The target, an HPr family phosphocarrier protein from Paenibacillaceae: MRVEKDIIVLRPDGLHARPAAELVKQMKQYESNIHIIYKDTKIDGKSIIQLMKLSVKQGEMLKVEIEGDDADEVAAAIERFLSSE

The starting design, an 87-residue minibinder: KKKKIKKEIKELLELIKRFEEKMEEYIEEAERNGLDPEDVLDERIEELMDEVMQDFDFNHPEIEEAFDKAIYKLVEKYFRVLREYAN

The predicted pose of the binder on its target:
């Protein structure tokens, strides 16, 4: 199963070091392969270091590409995380 | 309370700095064992983050701010050492 989605980072702290590490910790619980695309850079959504490097700010948009049996659950989890604090 | 938070910040920064100082060592170990240095560094970083998230109280803003500053220096070095290895 494959899911592609554009998600706006609404959380006030954006997706800096700590929130990035928390998101990846959640993502590693899922079976699916996850890619995050930001400003033409594509990274492994389960790599803490790659996600931290993006340093995404509040109000910016990410694209997620998710492939696996739990892809719908992963997409919901990412959207929930990026929409709250 | 403030003395404990300052001590906790010092411990956090020392932990991250020790990892940063050992990156070249981890790459050399990976090479000696026939492993991909990036995979070894990634595993060691995951172990570091697990320890950091377990042992430090990020509900306190000063600890979160200290972590943010220190970890981005580590991130910059990570990509620098791997770029140099690949070349």
């Amino acid at each position: 199963m494959r899911v592609e989605k554009d998600i706006i980072v609404l959380r006030p702290d954006g997706l800096h070091a700590r929130p990035a590490a928390e998101l990846v910790k959640q993502m590693k619980q899922y079976e699916s392969n996850i890619h995050i695309i930001y400003k033409d850079t594509k990274i492994d959504g389960k790599s803490i270091i790659q996600l931290m490097k993006l340093s995404v700010k509040q109000g910016e948009m990410l694209k997620v590409e998710i492939e696996g049996d739990d892809a719908d659950e992963v997409a919901a989890a990412i959207e929930r995380f990026l929409s709250s604090e | 309370k403030k003395k404990k938070i300052k001590k906790e910040i010092k411990e956090l920064l020392e932990l991250i700095k020790r990892f940063e100082e050992k990156m070249e060592e981890y790459i050399e170990e990976a090479e000696r064992n026939g492993l991909d240095p990036e995979d070894v560094l990634d595993e060691r970083i995951e172990e570091l983050m697990d320890e950091v998230m377990q042992d430090f109280d990020f509900n306190h803003p000063e600890i979160e701010e200290a972590f943010d500053k220190a970890i981005y220096k580590l991130v910059e070095k990570y990509f620098r050492v791997l770029r140099e290895y690949a070349n």

The binder's second and third helices cover a hydrophobic patch formed by the target's Ala17, Ile48, Ile49 and Met52, bordered by His16, Arg18 and several lysines. All structures and binding outcomes here are computed rather than measured. Each round makes several swaps in the template, the best design so far.

## Round 1

With p.Glu38Gln, p.Tyr72Val and p.Tyr78Lys, computed binding falls sharply. No reliable complex emerges. In the template, the binder's Tyr72 rests on target Ala17 and Met52 and hydrogen-bonds to their backbone, while its Tyr78 covers Ile49. Losing both rings may strip too much from the hydrophobic patch.

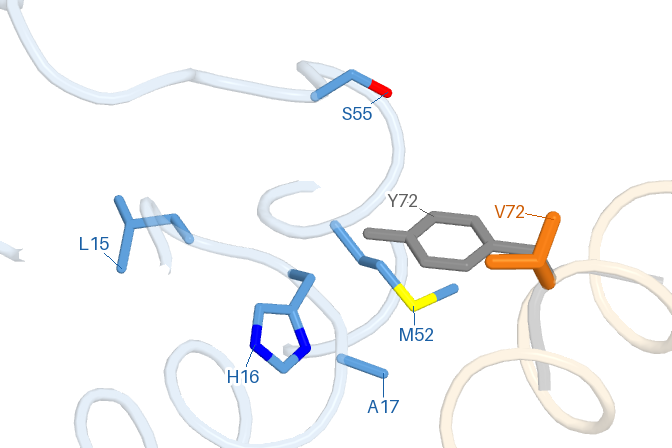
The p.Tyr72Val swap near target Ala17 and Met52, with the old side chain gray, the new one orange and target residues blue. Each close-up shows one of several predicted models, with close polar atoms joined by dashes; only those that persist from model to model count as bonds in the text.

## Round 2

The swaps p.Glu38Arg, p.Asp42Glu and p.Val81Leu raise computed binding, and this design becomes the template. The binder's Asp42 only grazed target Ile49. Glu42, one methylene longer, hydrogen-bonds to Ser47 and the Ile48 backbone and lies against Ser47, Ile48 and Ile49. Binder Met49 also gains target Ala21 and Met52. Since Arg38 and Leu81 make no lasting contact, Glu42 is the likeliest contributor, though it is not tested alone.

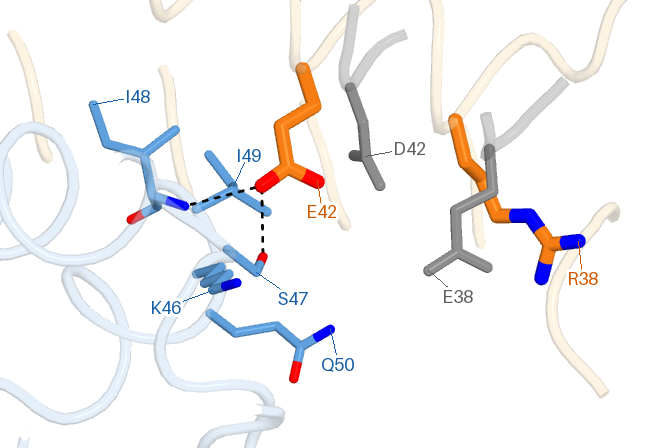
The p.Asp42Glu and p.Glu38Arg swaps beside target residues Lys46 to Gln50.

## Round 3

Computed binding goes down with p.Met23Ala, p.Leu41Met and p.Tyr72Lys. Binder Lys72 gives up the tyrosine's packing and backbone hydrogen bond at target Met52, and Met41 only brushes Ile49. Position 23 lies off the interface, where alanine could affect the binder's own fold. The cost cannot be assigned to one swap.

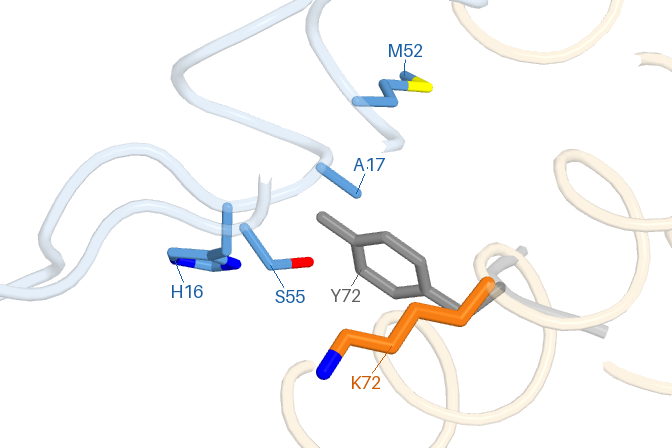
The p.Tyr72Lys swap near target Ala17 and Met52.

## Round 4

Combining p.Glu42Tyr, p.Glu46Asp and p.Phe79Met sends computed binding far down. The prediction settles on no dependable arrangement. Tyrosine may be too bulky for the binder's niche at target Ser47, and aspartate may shorten the reach of its salt bridge to Lys28. The ring against target Ile49 and Lys53 goes too.

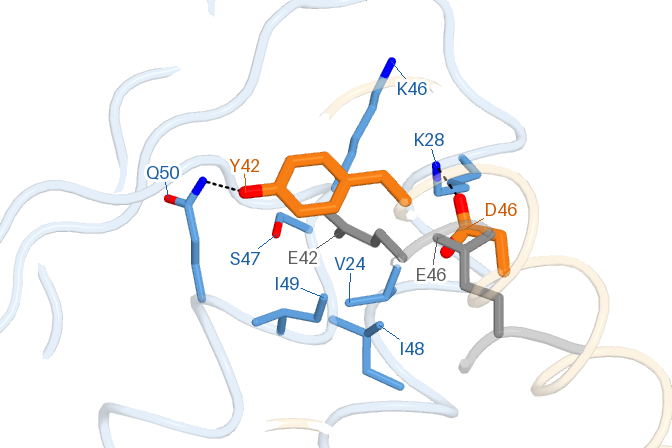
The p.Glu42Tyr and p.Glu46Asp swaps near target Lys28, Ser47 and Ile48.

## Round 5

A steep drop in computed binding follows p.Glu46Leu, p.Phe58Met, p.Glu64Arg and p.Tyr78Met. The complex cannot be placed with confidence. Binder Glu46 and Glu64 had paired with target Lys28 and Arg18, respectively. Both acids are gone, and Arg64 would set a positive charge beside Arg18, a plausible source of repulsion.

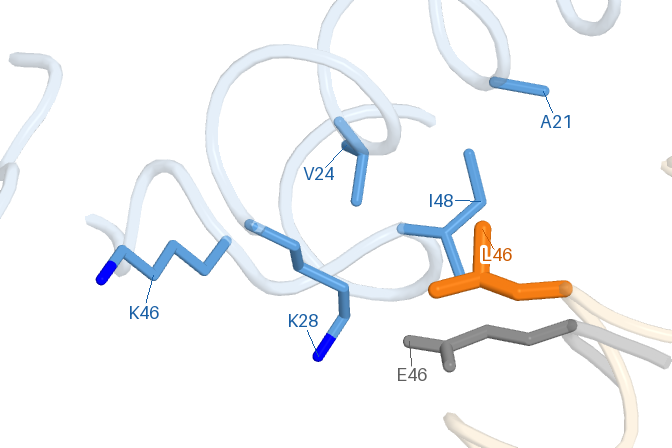
The p.Glu46Leu swap near target Val24, Lys28 and Ile48.

## Round 6

Under p.Glu42Asp, p.Asp50Ala and p.Tyr72Lys, computed binding declines. Back at aspartate, binder position 42 loses its hydrogen bonds and merely skims target Ser47 and Ile49, supporting the idea that length matters here. However, Ala50 also forfeits a salt bridge to target Lys25, and Lys72 again leaves Met52.

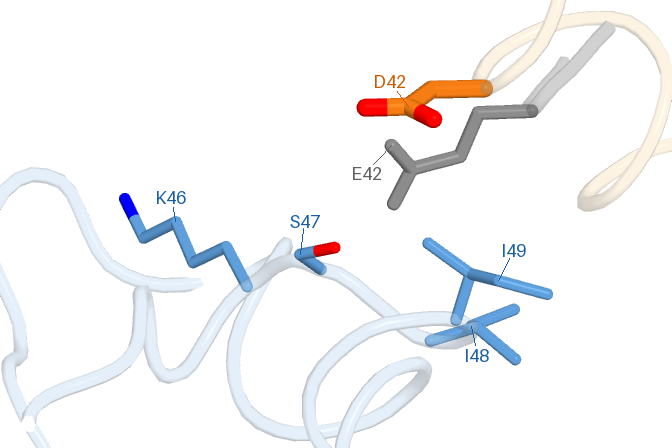
The p.Glu42Asp swap beside target Ser47, Ile48 and Ile49.

## Round 7

The set p.Phe67Ile, p.Tyr78Val and p.Phe79Thr leaves computed binding about level, so the template stays. The smaller side chains hardly reach target Ala17, Ile49 and Lys53. Meanwhile, binder Ile45 gains Ile48 and Ile71 gains Ala17, which may compensate. These aromatic rings appear replaceable, at least together.

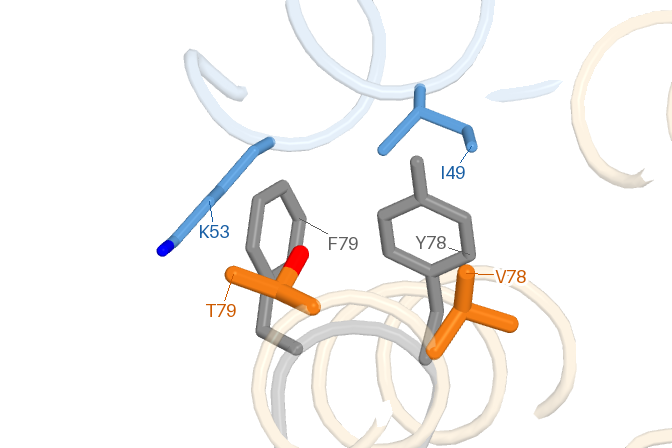
The p.Phe79Thr and p.Tyr78Val swaps facing target Ile49 and Lys53.

## Round 8

Computed binding goes up with p.Phe67Leu, p.Asp68Asn and p.Ile71Met, and all three carry forward. Binder Leu67 keeps the packing on target Ala17 and Arg18. Asn68 trades a hydrogen bond to His16 for one to the Ala17 backbone, while still resting on His16; unlike aspartate, its amide can donate as well as accept. Flexible Met71 settles onto Ala17 and Met52, which isoleucine had only grazed. A closer fit around Ala17 probably explains the shared gain.

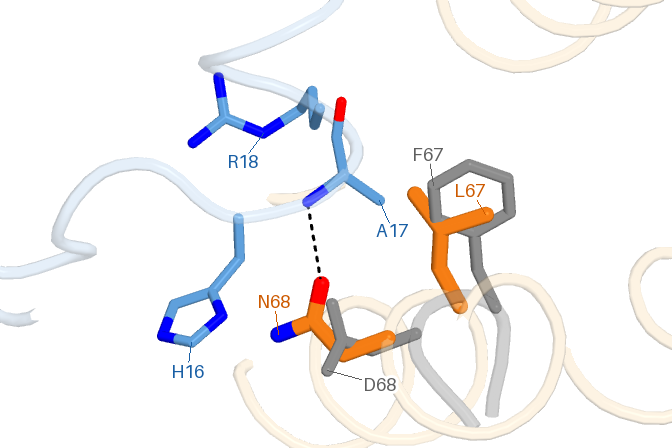
The p.Asp68Asn and p.Phe67Leu swaps beside target His16, Ala17 and Arg18.

## Round 9

After p.Glu46Lys, p.Tyr78Met and p.Phe79Trp, computed binding is much lower. Binder Met78 still covers target Ile49, and Trp79 adds Gln50 to the old contacts. Lys46, however, turns the salt bridge with target Lys28 into a meeting of positive charges. That repulsion is the most evident suspect.

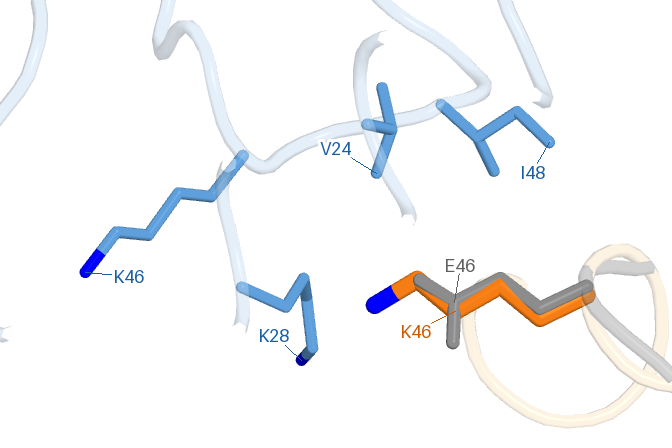
The p.Glu46Lys swap near target Lys28 and Ile48.

## Round 10

With p.Glu42Pro, p.Asp50Glu, p.Phe58His and p.Tyr78Lys, computed binding plunges. No trustworthy complex is predicted. Proline cannot supply glutamate's hydrogen bonds at target Ser47 and Ile48, and it may distort the binder's second helix. Lys78 would also bring a charge against hydrophobic Ile49.

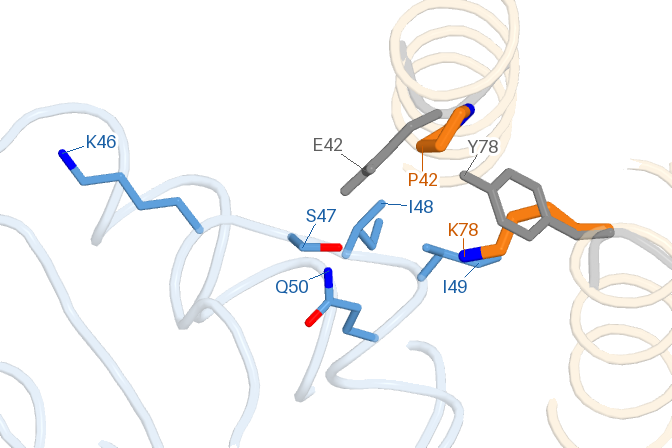
The p.Glu42Pro and p.Tyr78Lys swaps, laid onto the template's pose, near target Ser47 to Gln50.

## Round 11

Computed binding holds roughly steady with p.Glu46Met, p.Phe58Leu and p.Glu64Ser, and the template is unchanged. Binder Met46 exchanges the salt bridge to target Lys28 for packing on Val24 and Lys25, while keeping Ile48. Leu58 stays against Arg18, and binder Asn59 gains a hydrogen bond to it. Ser64 loses the salt bridge to that arginine, so gains and losses may cancel.

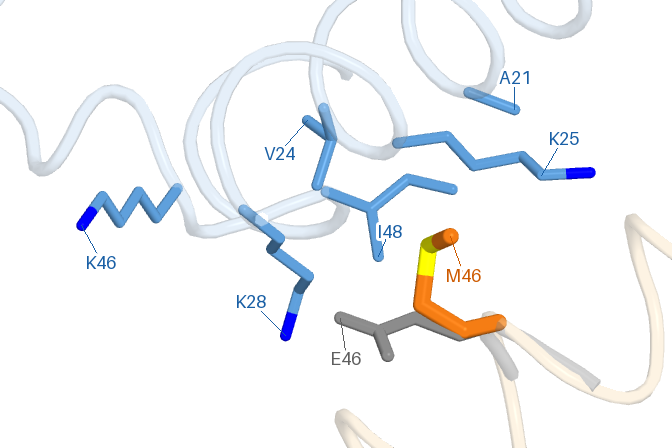
The p.Glu46Met swap among target Val24, Lys25, Lys28 and Ile48.

## Round 12

The swaps p.Glu42Ala, p.Ile45Gln, p.Met49Arg and p.Tyr78Phe take computed binding far down. No convincing pose remains. Binder Met49 had nestled among target Ala21, Ile48 and Met52, and Ile45 against Ile49. Burying charged or polar groups there is probably costly, and Ala42 removes the neighboring hydrogen bonds.

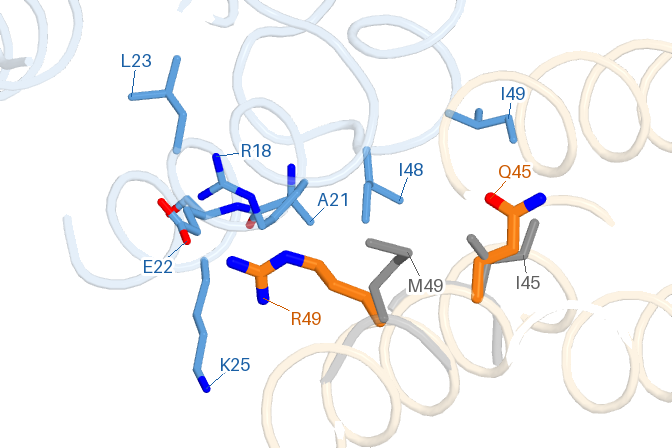
The p.Met49Arg and p.Ile45Gln swaps, laid onto the template's pose, near target Ala21, Ile48 and Ile49.

## Round 13

Computed binding goes down with p.Asp50Glu, p.Phe58Met and p.Glu64Gln. Binder Met58 maintains contact with target Arg18, but neutral Gln64 loses its salt bridge there. Glu50 keeps its charge yet scarcely meets Lys25, so a longer acid does not always reach better. The two lost charge pairs could account for the decline.

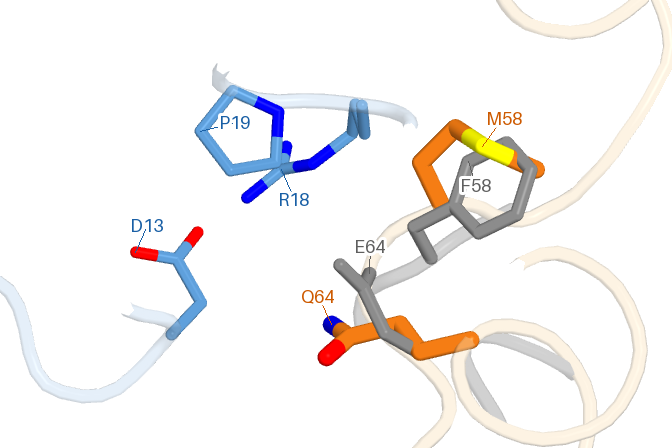
The p.Glu64Gln and p.Phe58Met swaps near target Asp13 and Arg18.

## Round 14

Together, p.Leu41Met, p.Glu46Met, p.Phe58Leu and p.Tyr72Lys lift computed binding, giving a new template. Binder Met41 now reaches target Ile49, and Met46 lies across Val24, Lys25 and Ile48. Leu58 and Asn59 engage Arg18 as in round 11, but this time Glu64 keeps its salt bridge. Tyr72 has no lasting target contact in the outgoing template, which may be why lysine is tolerated now, unlike in the declining combinations of rounds 3 and 6.

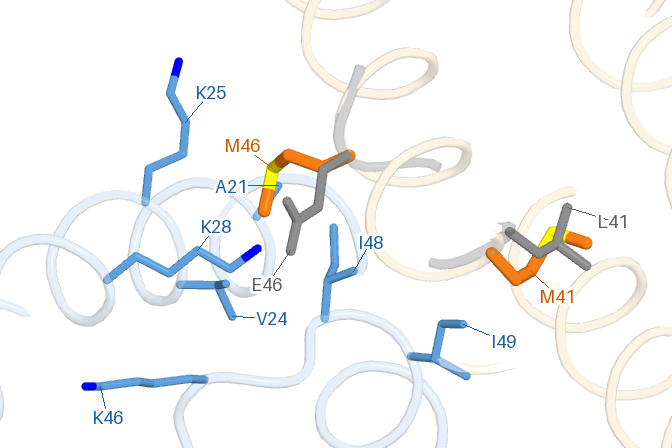
The p.Glu46Met and p.Leu41Met swaps near target Val24, Lys25, Ile48 and Ile49.

## Round 15

A large fall in computed binding accompanies p.Glu42Gln, p.Ile45Leu and p.Asn68His. Binder Leu45 keeps isoleucine's contacts. Gln42 hydrogen-bonds to the backbone of target Lys46 and Ile48, but loses the bond to Ser47. His68 loses the bond to the Ala17 backbone, and the Glu64 salt bridge to Arg18 disappears. Polar anchoring seems to weaken at both ends of the site.

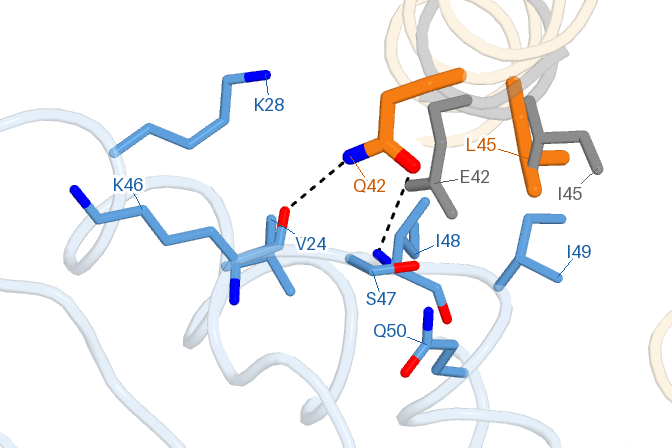
The p.Glu42Gln and p.Ile45Leu swaps beside target Lys46 to Ile49.

## Round 16

With p.Leu67Lys, p.Asn68Arg and p.Tyr78Trp, computed binding drops steeply. The binder finds no well-defined position. Its Leu67 and Asn68 had fitted against target Ala17 and His16, and two long, positive replacements may both crowd that spot and repel Arg18. The role of Trp78, replacing the tyrosine on Ile49, is unresolved.

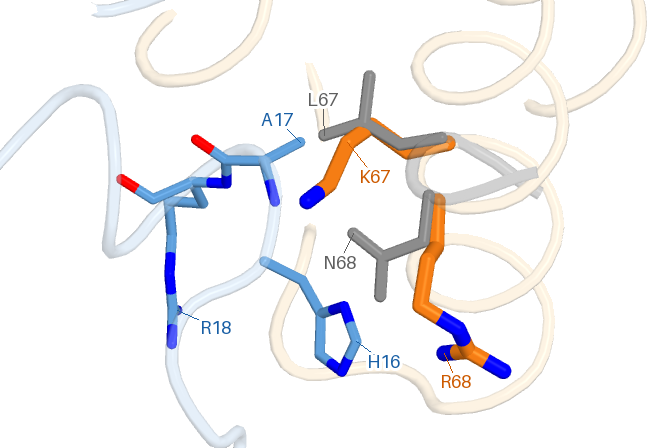
The p.Asn68Arg and p.Leu67Lys swaps, laid onto the template's pose, beside target His16, Ala17 and Arg18.

## The final design

The best design comes from round 14 and includes the swaps of rounds 2 and 8. Its computed binding is far above that of the start, and its interface is confidently predicted.

Its sequence: KKKKIKKEIKELLELIKRFEEKMEEYIEEAERNGLDPRDVMEERIMELMDEVMQDFDLNHPEIEEALNKAMKKLVEKYFRLLREYAN

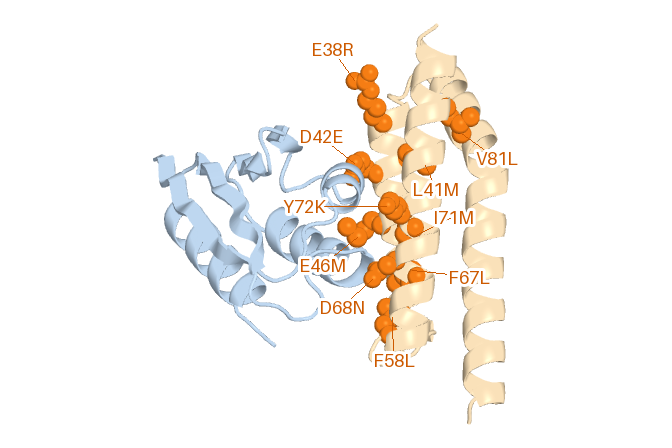
The final complex, with the target pale blue, the binder pale orange and side chains that differ from the start as orange spheres.

## What this target wants

The predictions favor a hydrophobic center with flexible side chains. Binder Met41, Ile45, Met46, Met49, Leu67, Met71 and Val75 together cover target Ala17, Ala21, Val24, Ile48, Ile49 and Met52. Tyr78 and Phe79 add packing on Ile49, although smaller residues are tolerated there in one combination.

Around this center, they favor polar groups of the right length and charge. Binder Glu42 bonds to target Ser47 and the Ile48 backbone, Asn68 to the Ala17 backbone, and Asp50 pairs with Lys25. Glu64 and Asn59 hold target Arg18, while Met53 and Leu58 lie against it.

They disfavor positive charges at binder positions 46, 64, 67 and 68, near the target's Lys28 and Arg18, and polar or charged residues at 45 and 49. Every design that replaces Glu42 has lower computed binding. Because swaps always come in groups, these preferences remain inferences about individual positions.